The target is protein CEBPZOS, from Cucujiformia.

Target sequence: MLIKNPKPAVRKWLKRGAVALFVIEGASFVGSYFLWYRVNTDRDTRKYLYQNYPSVLEAYYKIGETFDSQNQIRQIDLAYWNKES

Starting minibinder sequence: MEELLKEKYELNEKLFKIAEEKRDELSKEDREITFEFKARKNLVKGINDFLEKFVKNSKSGNAYFLYYLLMGITEILIKGAIIMLKIFIKELQN

Co-folded model of the target and the binder:
């Protein structure tokens, strides 16, 4: 007859938390990749960001411009959107 | 991030040592919790290896947007894991 674990609430919390961290990390990887894919390939997604989350779009442009000096996605997008209006 | 990864590694190694020393005394639940931390040990390395290859093979600086986004999220999750490791180790030593 083995001694029972005297603190089952802490063990339950630890089990759930450990599994949750594992699942959240996996979901974050998939979600981050999907977000990058949509922002990188879809001008309509960038327009949504321009209108609703401009700081996210600014970060995207700045990072691309920092690591590739010939990146002109910002200028092309702004020209295209100005023509739409 | 390097300091957080080092701390998490050291806590994982401490947990695994305790779990091996007390193998016959651990409940099924304690072994399951230990397994969750052991399984996650390799996940961070896999994500890091993928991101390094992804940015290296990209012809566009825009790949770094994914790198920074995912590494930022991972840093937050590592902090949570460290807290949980400290609590679990304390419970096993009592």
């Amino acid at each position: 007859m083995l001694i029972k674990n005297p603190k089952p609430a802490v063990r339950k919390w630890l089990k759930r938390g450990a599994v949750a961290l594992f699942v959240i990390e996996g979901a974050s990887f998939v979600g981050s990749y999907f977000l990058w894919y949509r922002v990188n390939t879809d001008r309509d997604t960038r327009k949504y960001l321009y209108q609703n989350y401009p700081s996210v779009l600014e970060a995207y442009y700045k990072i691309g411009e920092t690591f590739d000096s010939q990146n002109q996605i910002r200028q092309i997008d702004l020209a295209y959107w100005n023509k739409e209006s | 991030m390097e300091e957080l990864l080092k701390e998490k590694y050291e806590l994982n190694e401490k947990l695994f040592k305790i779990a091996e020393e007390k193998r016959d005394e651990l409940s099924k639940e304690d072994r399951e919790i230990t397994f969750e931390f052991k399984a996650r040990k390799n996940l961070v390395k896999g994500i890091n290896d993928f991101l390094e290859k992804f940015v290296k093979n990209s012809k566009s600086g825009n790949a770094y947007f994914l790198y920074y986004l995912l590494m930022g999220i991972t840093e937050i999750l590592i902090k949570g894991a460290i807290i949980m490791l400290k609590i679990f180790i304390k419970e096993l030593q009592n």

All structures and binding effects described here are computed predictions, not measurements.

## Round 1: E91→H

Predicted affinity with E91→H falls far below that of the starting design. E91, on the binder's third helix, forms salt bridges with target K7 and R11 and touches V10. The variant has no reliable pose, but a mostly neutral histidine would probably give up both charge pairs.

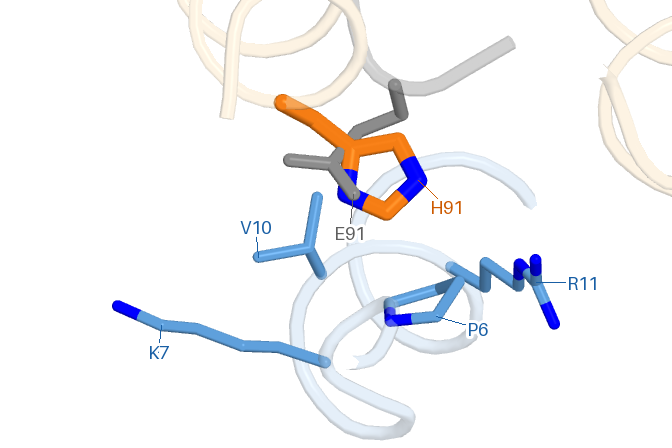
E91→H beside target P6, K7, V10 and R11, with the old side chain gray, the new one orange and target residues blue. Dashes in these pictures mark polar contacts in a single prediction; the text counts only contacts that most of the models share.

## Round 2: L43→I

With L43→I in place, the binder is predicted to underperform the best design so far. On the binder's second helix, leucine lies against target F22 and E25, whereas isoleucine keeps only F22. Branching nearer the backbone may cost it reach, and a new contact between binder I73 and target S28 does not compensate.

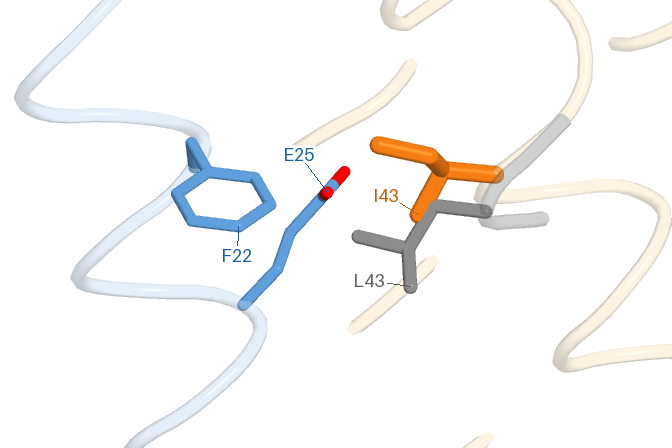
L43→I with target F22 and E25.

## Round 3: F88→D

The modelled interaction suffers badly with F88→D. The binder's F88, on the third helix, rests on target L14. The aspartate variant cannot be placed with confidence; a likely cause is the trade of a hydrophobic contact for a charge that is costly to bury.

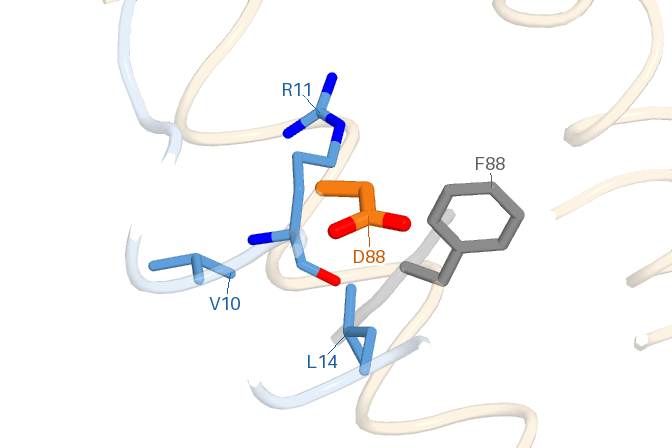
F88→D laid onto the earlier design's pose, with target V10, R11 and L14.

## Round 4: F65→I

For F65→I, the bottom line is poorer predicted binding. F65, early in the binder's third helix, sits against the rings of target W36 and Y60. Isoleucine's contacts are uncertain, but it is smaller and lacks the flat face that seems to suit these aromatic neighbours.

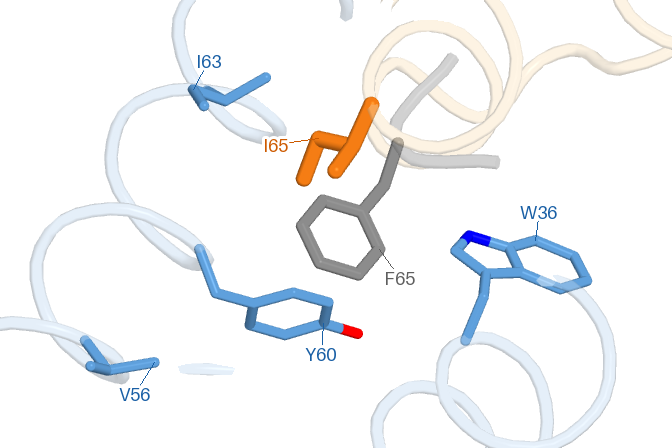
F65→I among target W36, V56, Y60 and I63.

## Round 5: E29→D

Next is E29→D, and computed affinity worsens sharply. E29, on the binder's second helix, leans against target R11. Aspartate keeps the charge with one methylene fewer, so length may matter, though without a dependable pose the size of the drop is unexplained.

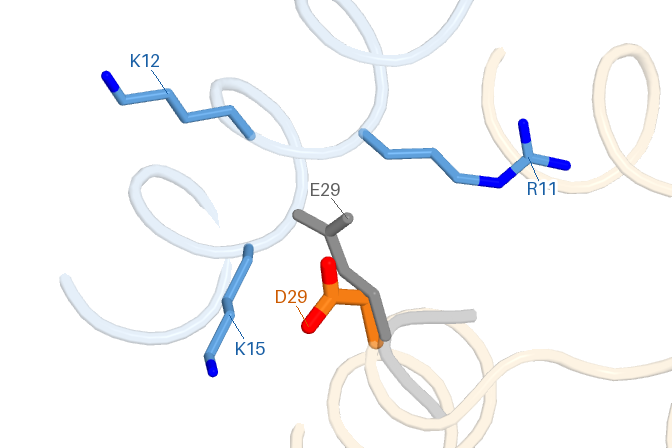
E29→D near target R11, K12 and K15.

## Round 6: F54→M

F54→M is expected to bind much more loosely than the best design so far. From the binder's second helix, F54 meets target Y33 and W36. No convincing pose emerges with methionine, which is hydrophobic but flexible and presumably a poor substitute for a ring among rings.

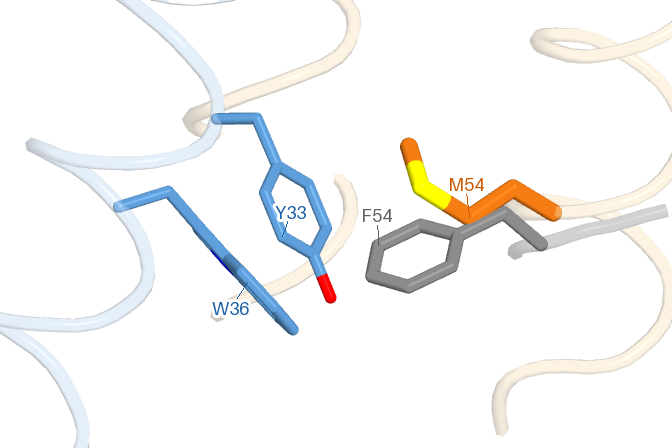
F54→M with target Y33 and W36.

## Round 7: Y64→V

Predicted affinity declines steeply with Y64→V. The tyrosine, on the binder's third helix, lies against target F67. The variant's placement is uncertain, but valine is probably too short to reach that ring, and it is also a poor helix former.

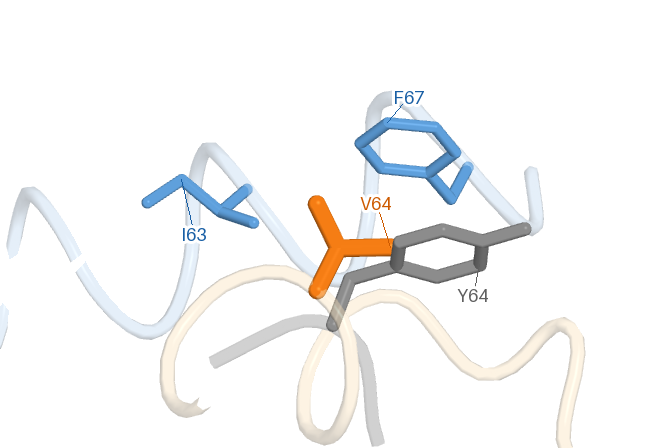
Y64→V beside target I63 and F67.

## Round 8: L43→R

With L43→R, the binder is predicted to fall far short of the best design so far. Arginine could in principle pair with target E25, yet no trustworthy pose replaces leucine's contacts with F22 and E25. Taken with the isoleucine result, this suggests that both shape and nonpolar character count here.

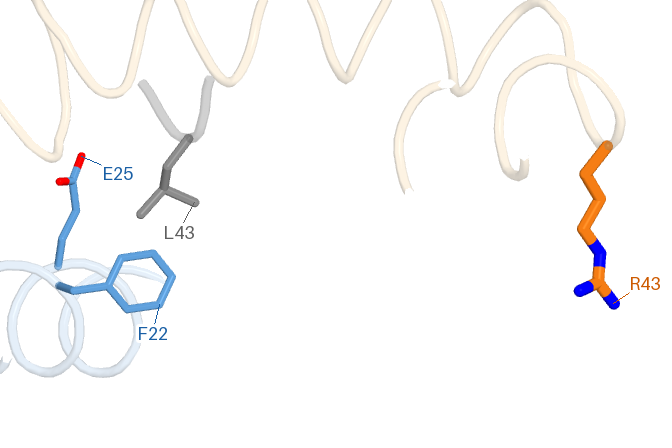
L43→R laid onto the earlier design's pose, with target F22 and E25.

## Round 9: I33→W

The computed interaction suffers heavily with I33→W. I33, on the binder's second helix, fits among target R11, L14 and K15. The much larger indole may simply lack room, although the variant's pose is too doubtful to confirm a clash.

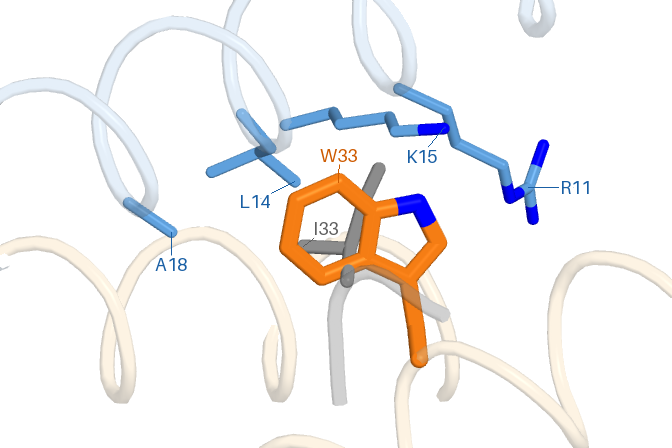
I33→W among target R11, L14, K15 and A18.

## Round 10: F65→W

The upshot of F65→W is far poorer predicted binding. Phenylalanine's fit against target W36 and Y60 gives way to an uncertain pose, so aromaticity alone seems insufficient. With both smaller isoleucine and larger tryptophan losing ground, the site appears selective for size and shape.

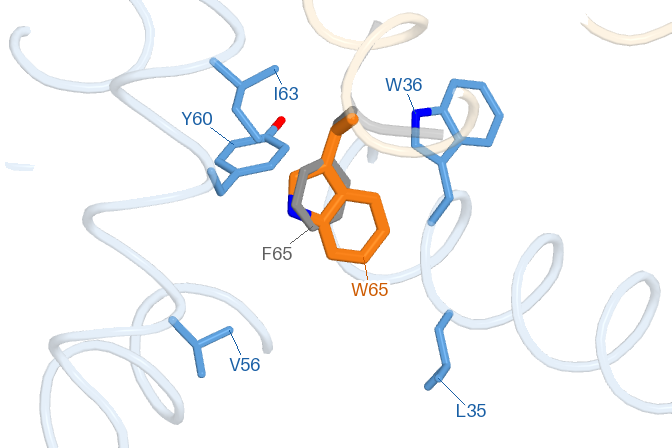
F65→W with target L35, W36, V56, Y60 and I63.

## Round 11: N62→K

Now comes N62→K, and modelled affinity is much worse. N62, on the binder's third helix, hydrogen bonds to target N40, Y60 and N71, rests against Y60, and has a backbone hydrogen bond with W36. The variant yields no secure pose. An amide both donates and accepts hydrogen bonds, so the longer, donor-only lysine probably cannot sustain this network.

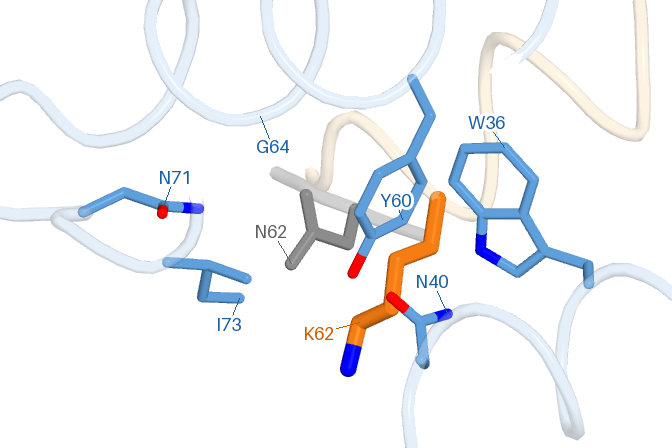
N62→K among target W36, N40, Y60, G64, N71 and I73.

## Round 12: L66→F

L66→F is expected to bind more tightly than the best design so far, and it is carried forward. Leucine, on the binder's third helix, touches target S32, Y33 and W36; phenylalanine keeps these and adds F29, plausibly filling this aromatic patch better. Binder L70 and I73 also gain contact with target S28, and binder T74 with target E25. Binder L43 loses its contact with E25, so that loss alone may not explain round 2.

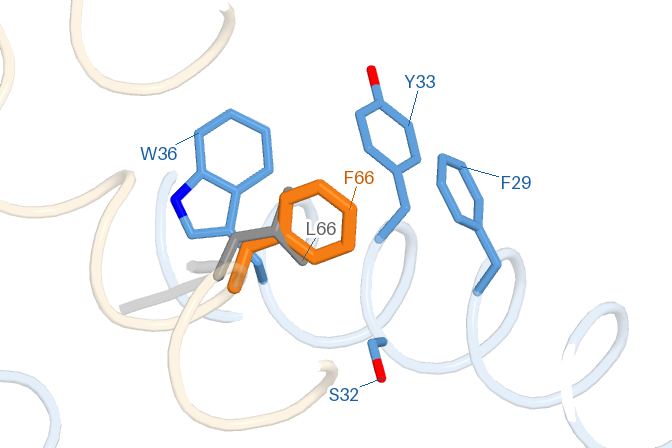
L66→F with target F29, S32, Y33 and W36.

## Round 13: L70→H

Predicted affinity improves with L70→H, which is kept alongside L66→F. Leucine, a turn further along the binder's third helix, only packs against target S28 and F29. Histidine retains that packing, extends it to target E25, and hydrogen bonds to E25, S28 and the backbone of F29, with a further backbone hydrogen bond involving S32. The gain likely comes from satisfying polar groups that leucine cannot.

Nearby, binder A39 meets target F22, while binder R40 touches target L21 and recovers its starting salt bridge with E25. Binder I47 and T74 no longer pack against that glutamate.

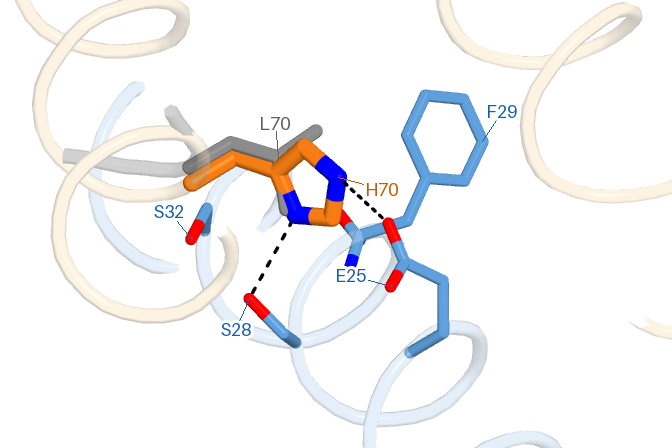
L70→H with target E25, S28, F29 and S32.

## Round 14: T74→Q

With T74→Q added, the binder is predicted to outbind the best design so far, and the mutation stays. Threonine, on the binder's third helix, already hydrogen bonds to target E25. Glutamine preserves that bond and also lies against E25, so its extra length probably adds packing at no polar cost. Further away, binder E36 picks up target K15.

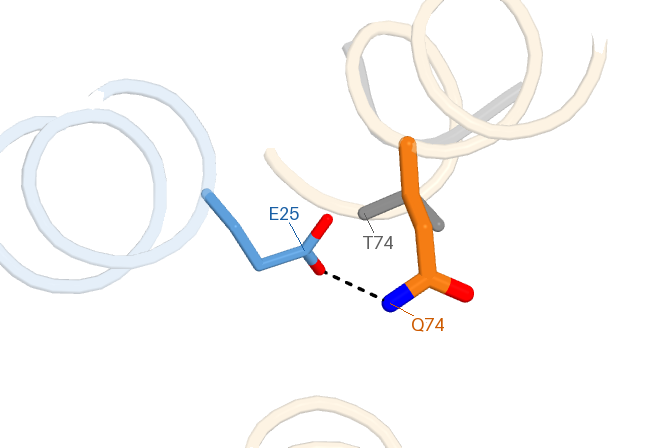
T74→Q beside target E25.

## Round 15: I47→V

The modelled interaction is essentially unaffected by I47→V, and isoleucine is retained. Both residues reach target F29 from the binder's second helix, which suggests that isoleucine's extra carbon contributes little.

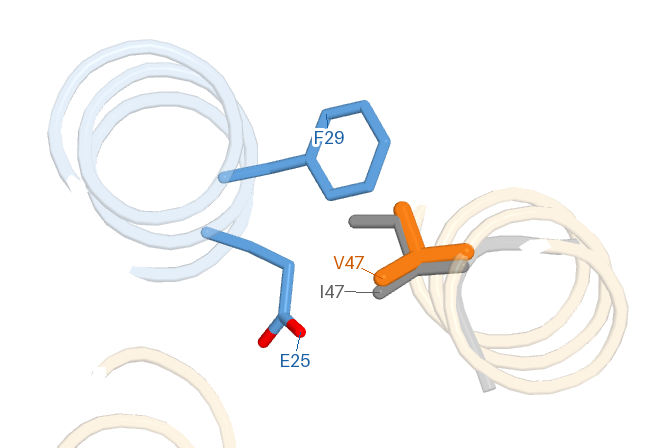
I47→V with target E25 and F29.

## Round 16: L69→V

L69→V comes down to about the same predicted binding, so it is not carried forward. Leucine, on the binder's third helix, touches target S32 and L35, while valine keeps only S32. Binder F65 gains target L35 and loses V39, which may partly cover the gap.

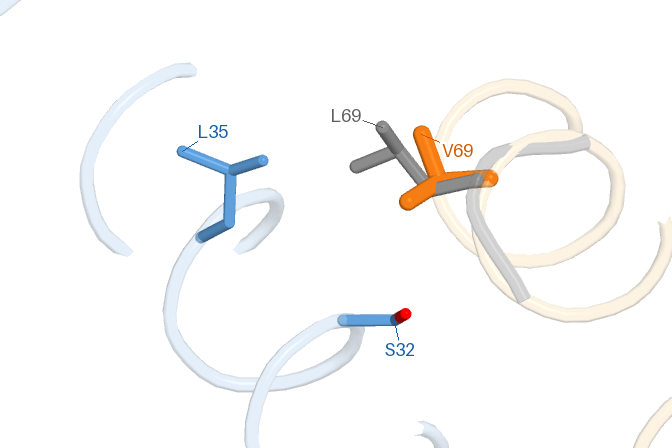
L69→V with target S32 and L35.

## The best design and what the target wants

The best design overall carries L66→F/L70→H/T74→Q and is predicted to bind far better than the start, with a confidently modelled interface.

Final sequence: MEELLKEKYELNEKLFKIAEEKRDELSKEDREITFEFKARKNLVKGINDFLEKFVKNSKSGNAYFFYYLHMGIQEILIKGAIIMLKIFIKELQN

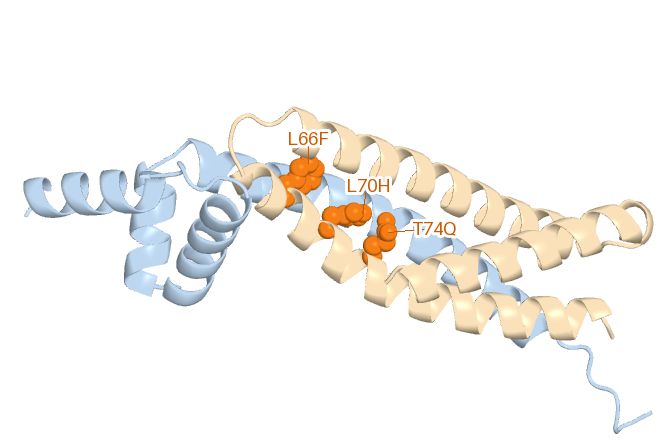
The whole final complex, with the target pale blue, the binder pale orange and the side chains of L66→F/L70→H/T74→Q as orange spheres.

The predictions favor a binder whose second and third helices follow the changing chemistry along the target. Around basic target K7, R11 and K15, they favor acidic residues: binder E91, D30 and E32 form salt bridges, and position 29 prefers glutamate to aspartate. Target L14 calls for hydrophobic cover, including compact I33 and aromatic F88 from the binder.

In the middle, target E25 and S28 are best served by polar side chains that also pack, with binder H70 reaching both, Q74 bonding to E25 and R40 supplying the countercharge. Leucine is preferred at binder position 43, beside target F22. Along the target's aromatic surface of F29, Y33, W36, Y60 and F67, the predictions favor binder rings at F54, Y64, F65 and F66, together with the small amide of N62.

Valine is tolerated at binder position 47 or 69, with no predicted gain. The changes to avoid, by these predictions, are removing the acid at 91, putting charge at 43, 62 or 88, replacing interface rings with aliphatic chains, and introducing tryptophan at 33 or 65.